Client: The target is a DUF6314 domain-containing protein from a Solirubrobacterales bacterium, and the binder is a 70-residue minibinder. How does the starting design sit?

Target: MTVDPVTYFPGKWTFERKIRDRLAMVDGKAHGTATFTIEGGGLRWLESARLEIGEADTRASRELWIRPDPSVSSGWRVHFDDGRPFHPLELGDGEPEVTHPCRDDLYEGSIAIDGENLFRTSWTVRGPRKDQSIETTYRRISESGSPGLYLTDSRKEI

Starting design: MIKVEYKDVEVEIDGKGVKAKFFDPDRKYSENDARIIFYAAKLMAEPPIPLPDESDEEVLKAIKRALGVI

Modelled complex:
């Protein structure tokens, strides 16, 4: 089963993210939006969130790109915003595994598609000085007046 | 890249390190401000941010330096 990223992701999504850091004993929550925009043959992936860490209230953002990469079995790779490669994008039944350069930490991740309007990500980091889990649920923002604004011509037919 | 905005500063974290952009150059920051920014960065990291050989202590120290706390 294969999901085409440029068909599935474009648009706006709400997300909730939670981190548990069992060694530092830090838990936190983020609530925000993710926007995927088709640009230059790939996707710009921008996240913006309000974060709650104890009584502090902060804002944060993250920018990534999803670009074609024929060396990856899925054909897609996540990149940093400066163009450097990051990790393969695996959406089927795969769990992308990011190998830490030092070999002391193991990063394991999954991206699970759950219908047209929901996907989840889960990452764990384990090593001598790290024991972290990060889970995010993304829900598509689709109705509030947006459906009538999208063009139904050639973009819908891909 | 991750950006955290807190109290008139934007801290940027990527594979090259930690940088700060100050919106109020006269504002001073505390170690607790650095800790809040650090936890915000960890919460936004997914998958891991590209400071691969960093303990939590080293990442926090880099944020402190960028803020001029140390």
């Amino acid at each position: 089963m294969t999901v085409d990223p440029v068909t599935y992701f474009p648009g706006k999504w709400t997300f909730e993210r939670k981190i548990r850091d069992r060694l530092a004993m830090v838990d936190g929550k983020a609530h925000g939006t993710a926007t995927f925009t088709i640009e230059g043959g790939g996707l710009r992936w921008l996240e913006s969130a309000r974060l709650e860490i104890g009584e502090a209230d902060t804002r944060a953002s993250r920018e990534l790109w999803i670009r074609p990469d024929p060396s990856v079995s899925s054909g897609w790779r996540v990149h940093f915003d400066d163009g450097r490669p990051f990790h393969p994008l695996e959406l089927g039944d795969g769990e992308p595994e990011v190998t830490h350069p030092c070999r002391d930490d193991l990063y394991e991740g999954s991206i699970a598609i759950d219908g047209e309007n929901l996907f989840r990500t889960s990452w764990t980091v384990r090593g001598p000085r790290k024991d972290q889990s990060i889970e995010t649920t993304y829900r598509r923002i689709s109705e509030s007046g947006s459906p009538g604004l999208y063009l139904t011509d050639s973009r819908k037919e891909i | 890249m991750i950006k955290v905005e807190y109290k008139d500063v934007e801290v940027e974290i990527d594979g090259k390190g930690v940088k700060a952009k100050f919106f109020d150059p006269d504002r001073k920051y505390s170690e607790n401000d650095a800790r809040i920014i650090f936890y915000a960065a960890k919460l936004m990291a997914e998958p891991p941010i590209p400071l691969p050989d960093e303990s939590d202590e080293e990442v926090l120290k880099a944020i402190k330096r960028a803020l001029g706390v140390i």

Consultant: Every structure and outcome here is computed by a model, not measured. The binder's first strand pairs with a target strand, its M1, K3 and E5 making backbone hydrogen bonds to target E63, S61 and R59. Its first helix lays Y39, L43 and M44 across the target's sheet. In the following loop, binder E46 forms a salt bridge with target R17, while prolines rest against target aromatic rings.

Client: The first step is the binder substitution E54K. What happens?

Consultant: E54 is a loop residue with no lasting target contact. Predicted affinity rises, so K54 enters the working design. The lysine only grazes target C102, and binder A45 gains a backbone hydrogen bond to target R62. The contacts give no clear explanation.

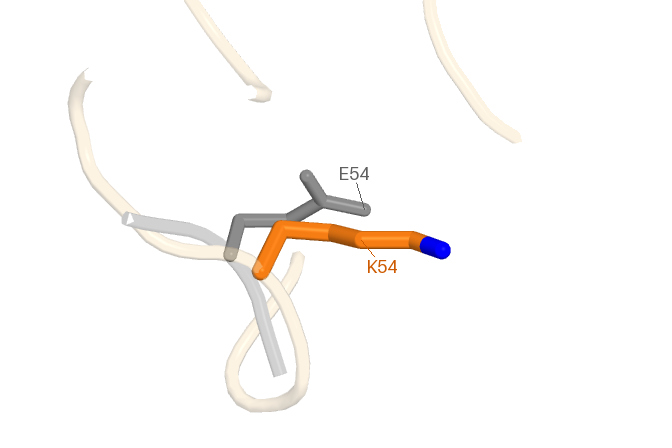
E54K with the old binder laid onto the new pose, the old side chain gray and the new orange; target residues, blue in these close-ups, are too distant to be drawn. The close-ups each come from a single predicted structure, whose polar contacts are dashed; the description keeps to bonds found in a majority of the models.

Client: And K42R, in the first helix?

Consultant: K42 has a salt bridge to target D21 and a hydrogen bond to target Q132. The variant ranks about level, so lysine stays. Arginine makes the same interactions, probably because it is also long and positive.

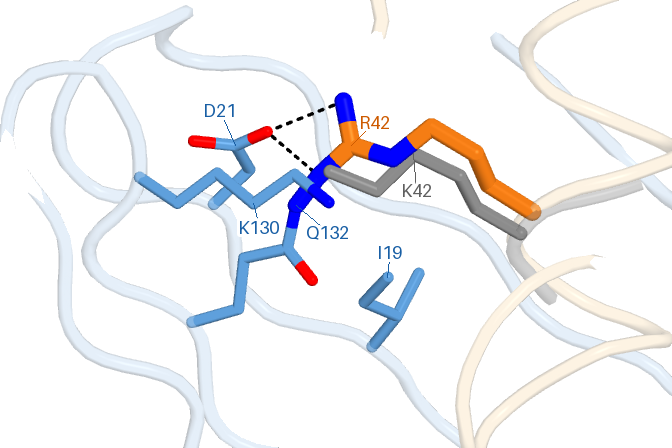
K42R with target I19, D21, K130 and Q132.

Client: What about Y39L with P52G?

Consultant: Y39 lies on target V26 and I53, and the loop's P52 skims target R84. Predicted affinity holds steady, and neither is kept. Leucine and glycine preserve those contacts, suggesting that this hydrophobic patch needs no aromatic ring.

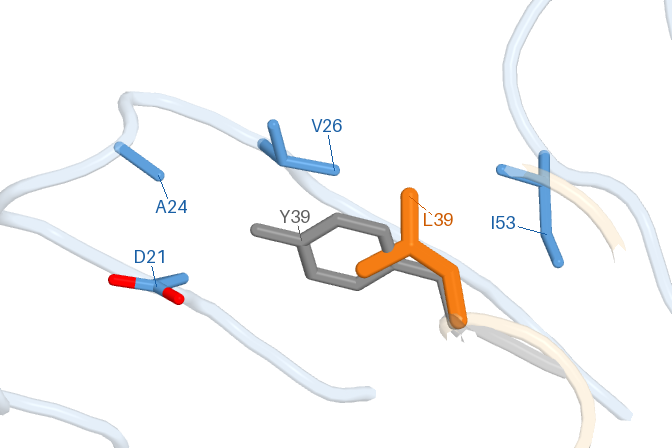
Y39L with target D21, A24, V26 and I53.

Client: K3L with D14N?

Consultant: K3 pairs with target S61 through its backbone, while D14, on the second strand, has no stable target contact. The predicted effect is neutral, and the working design stands. L3 pairs just as lysine does, since main-chain atoms make the bond, and N14 stays clear of the target.

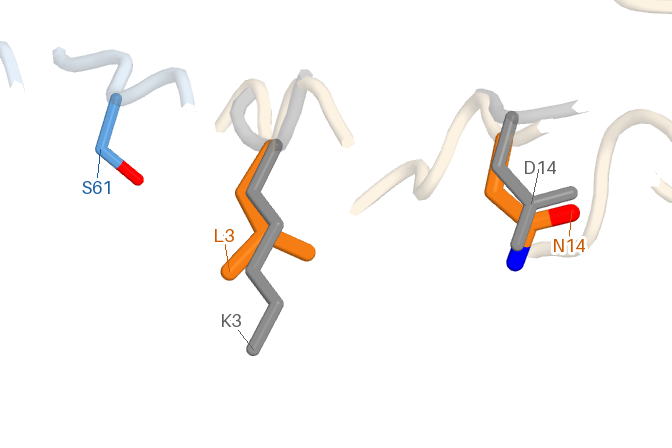
K3L and D14N, with target S61.

Client: K3D with A45S?

Consultant: Alongside K3's strand pairing, A45 in the first helix hydrogen-bonds to target R62 through its backbone. Predicted affinity falls sharply, and the pair is dropped. The model cannot place this variant reliably, so there are no contacts to interpret. Aspartate suits strands poorly and serine suits helices less than alanine does, so either could contribute.

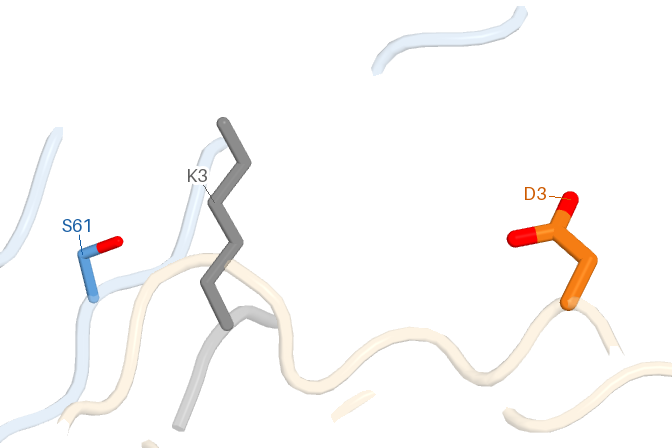
K3D beside target S61, with the variant laid onto the earlier design's pose.

Client: K42P with L43M?

Consultant: K42 engages target D21 and Q132, and L43 nestles among target R17, I19, G28, K29, A30 and L51. This variant ranks far lower and is set aside. P42 loses the polar bonds, M43 keeps much of the packing, and binder P50 leaves target F80. Proline lacks the backbone NH that a helix uses, so distortion is plausible, though the substitutions are not separated.

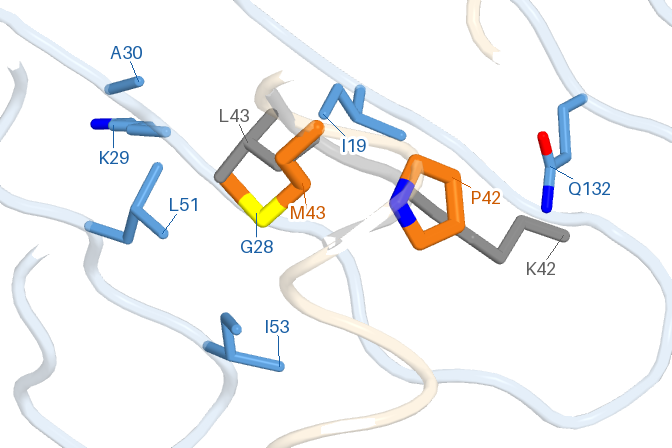
L43M and K42P with target I19, G28, K29, A30, L51, I53 and Q132.

Client: E46A with P47Y, in the loop?

Consultant: E46 has salt bridges to target R17 and R62, hydrogen bonds to T121 and T136, and packing against W123 and I134. P47 touches target Y107 and W123. Predicted affinity is about unchanged, so neither carries forward. A46 retains only packing on target R17, while Y47 meets target F86 and W123. Either the polar network adds little overall, or the tyrosine offsets its loss.

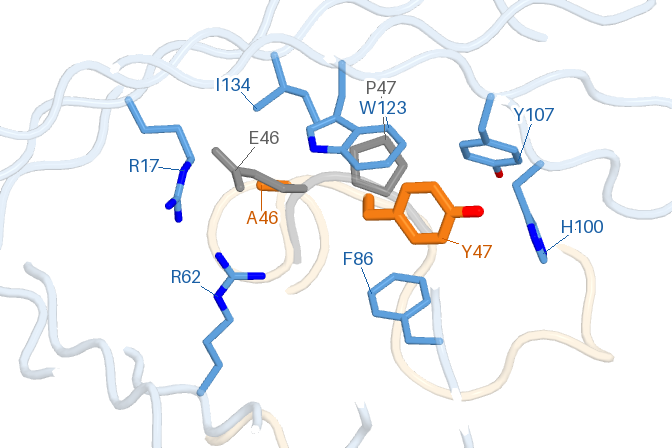
E46A and P47Y with target R17, R62, F86, H100, Y107, W123 and I134.

Client: Y39L with P48W?

Consultant: Y39 covers target V26 and I53, and P48 rests on target F86 and Y107. The ranking hardly moves, and the working design stays. L39 again holds its patch, and W48 extends to target H100. There seems to be room for a large ring, but no evident reward.

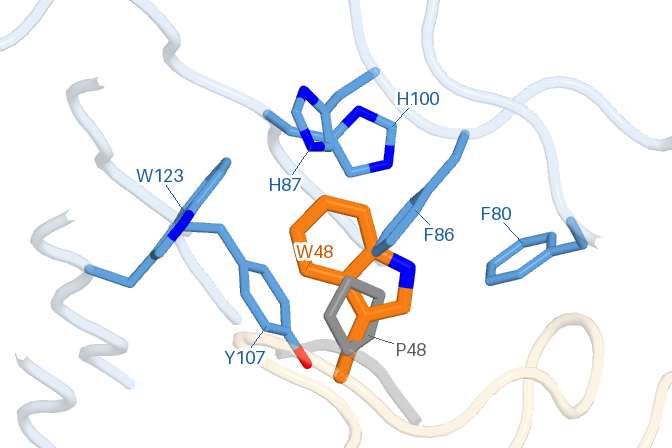
P48W with target F80, F86, H87, H100, Y107 and W123.

Client: Y39Q with E46D?

Consultant: These replace the ring on target V26 and I53 and the glutamate between target R17 and R62. The predicted effect is negligible, and neither is adopted. Q39 touches only I53. The shorter D46 keeps the salt bridges but loses the hydrogen bonds to target T121 and T136, which again appear dispensable.

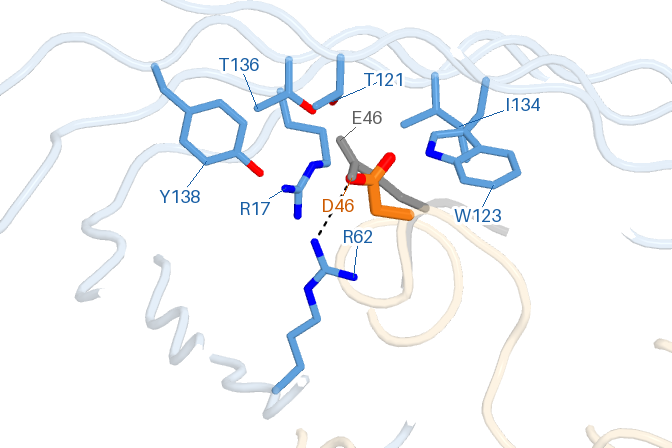
E46D with target R17, R62, T121, W123, I134, T136 and Y138.

Client: L43H alone?

Consultant: L43 sits on the target's sheet around I19, G28 and L51. Predicted affinity stays about the same, so leucine remains. Histidine packs on target I19 and I53, while binder Y39 reaches target A24 and binder A40 reaches target T58. Those neighboring contacts may make up for its reduced packing.

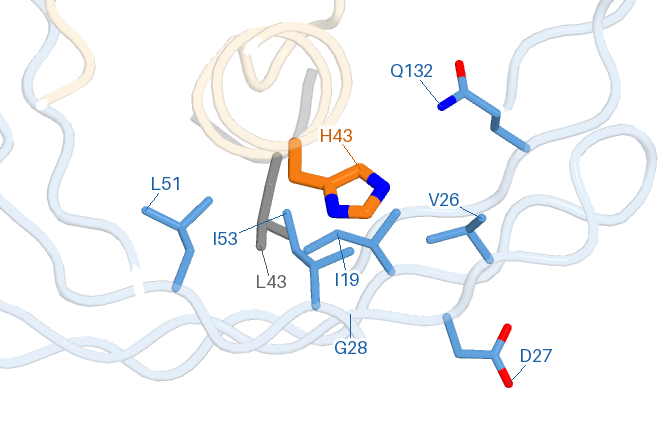
L43H with target I19, V26, D27, G28, L51, I53 and Q132.

Client: A40P with L43F?

Consultant: A40, a helical turn before L43 and its patch of sheet, lightly brushes target L51, I53 and T58. The predicted effect is negative, and both are discarded. P40 packs on target L51 and T58, and F43 on target I19, I53 and Q132. Histidine is tolerated in a similar position, so I suspect the helical proline, though the larger ring may contribute.

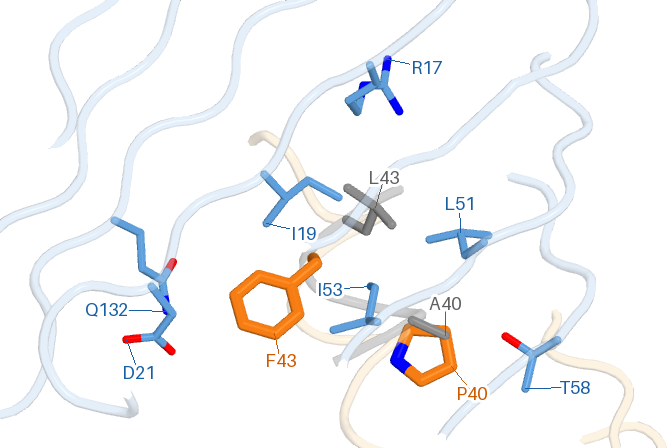
L43F and A40P with target R17, I19, D21, L51, I53, T58 and Q132.

Client: M1Q with M44N?

Consultant: M1 makes backbone hydrogen bonds to target E63 and D81. M44 packs against target E47, A49, L51 and A60 through R62, with backbone bonds to R17 and R62. Predicted affinity falls steeply, so both methionines stay. Q1 preserves its bonds, but N44 retains only target A60 and S61. A short polar side chain probably fills this largely nonpolar site poorly, although it is not tried alone.

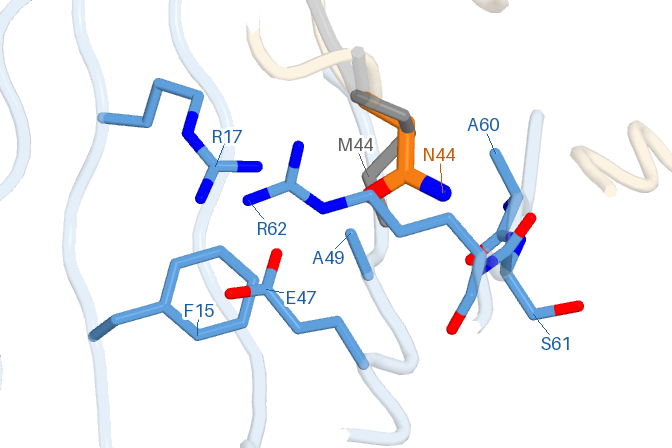
M44N with target F15, R17, E47, A49, A60, S61 and R62.

Client: M44L with D56N?

Consultant: M44 reaches across to target E47, A49 and L51, and D56, in the second helix, forms a salt bridge with target K130. The variant ranks lower and is not kept. L44 holds the backbone bonds but misses those residues, as asparagine does, and N56 gives up the salt bridge. Methionine's reach may matter, but so may the lost charge pair.

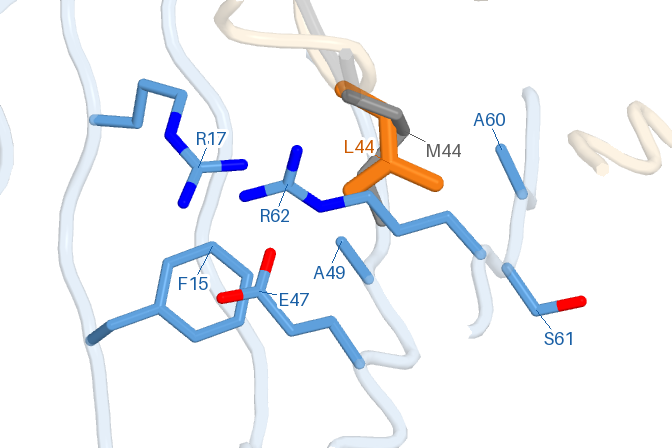
M44L with target F15, R17, E47, A49, A60, S61 and R62.

Client: K42M with P48K?

Consultant: K42 bonds to target D21 and Q132, and P48 lies on target F86 and Y107. The predicted effect is positive, and both join the working design. M42 merely brushes Q132, so the D21 salt bridge is not essential. K48 keeps proline's partners and adds target H100 and C102. Lysine's long chain and positive tip can suit aromatic surroundings, but neither substitution can be credited alone.

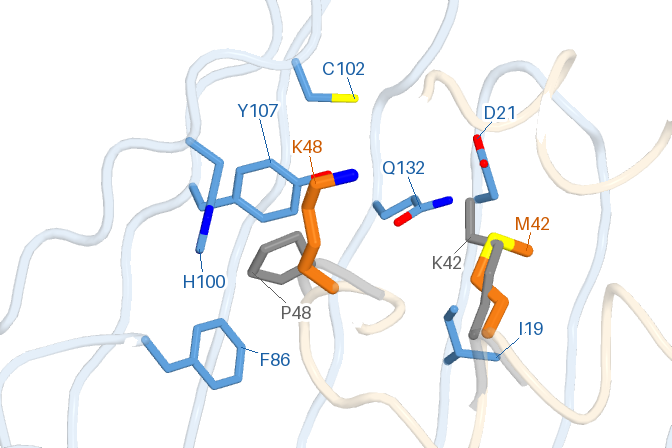
P48K and K42M with target I19, D21, F86, H100, C102, Y107 and Q132.

Client: L43I with P47G?

Consultant: L43 occupies its patch around target I19 and L51, while P47 touches target F86, Y107 and W123. Predicted affinity rises, and both carry forward. I43 trades target K29 and A30 for I53 and makes a backbone hydrogen bond to target R17. G47 makes one to target Y107, and binder K48 now reaches target W123. Glycine may let the loop settle differently, though isoleucine's fit could equally contribute.

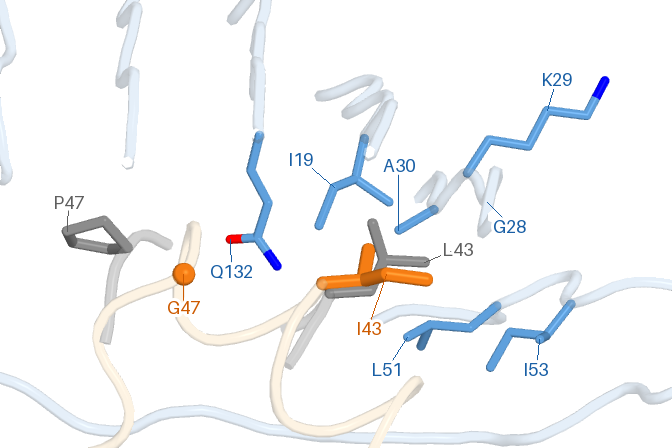
L43I and P47G with target I19, G28, K29, A30, L51, I53 and Q132.

Client: K54Q with E57Q?

Consultant: K54 grazes target R103, and E57, in the second helix, has a salt bridge to target R129. The variant ranks much the same and is not adopted. Neither glutamine keeps a lasting target contact, so these peripheral interactions probably add little.

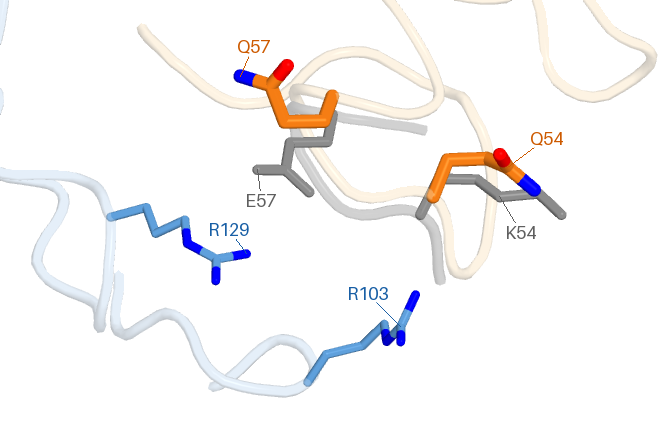
K54Q and E57Q with target R103 and R129.

Client: Y6M with K16N?

Consultant: Y6, on the first strand, packs on target A56 and T58, while the loop's K16 has no steady partner. Predicted affinity shows no real change, and the working design stands. M6 keeps T58 and N16 stays clear of the target, suggesting the ring is optional.

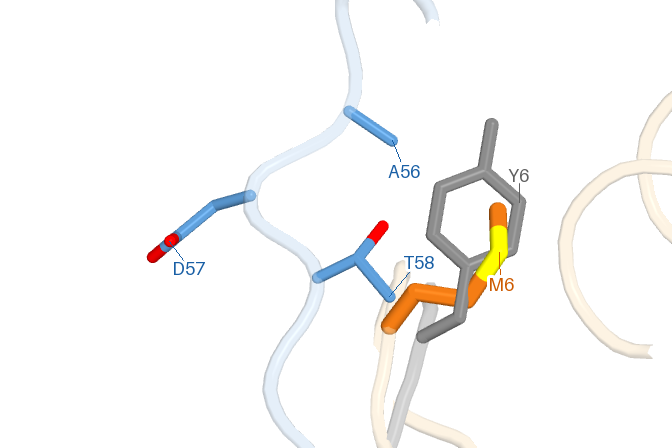
Y6M with target A56, D57 and T58.

Client: Which design is best overall?

Consultant: The one carrying K42M, L43I, P47G, P48K and E54K. It ranks far higher than the start, and its interface is predicted with confidence.

Final design: MIKVEYKDVEVEIDGKGVKAKFFDPDRKYSENDARIIFYAAMIMAEGKIPLPDKSDEEVLKAIKRALGVI

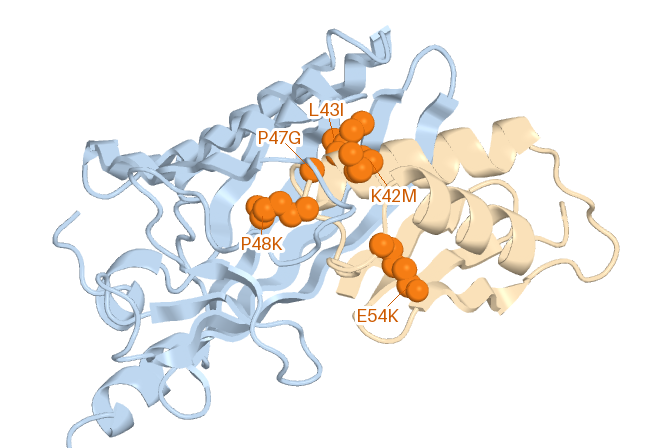
The final complex, with the target pale blue, the binder pale orange and side chains that differ from the start as orange spheres.

Client: What does this target want from a binder?

Consultant: The predictions favor a strand pairing binder positions 1, 3 and 5 with target E63, S61 and R59, and a helix presenting nonpolar side chains to the sheet. Methionine at 44, reaching target A49 and L51, looks the most worth preserving. Isoleucine at 43 fits against target I19, L51 and I53, while position 39 accepts varied side chains.

In the loop, the favored design has glycine at 47 and lysine at 48 against target F86, Y107 and W123, each introduced alongside a helix substitution. It also has lysine at 54, though glutamine there does about as well when paired with E57Q. Salt bridges from 42, 46 and 57 appear optional, while the one from D56 to target K130 may be worth keeping.

The predictions argue against prolines within the first helix, shorter side chains at 44, and K3D combined with A45S. Each of those cautions rests on paired substitutions, so individual blame remains an inference.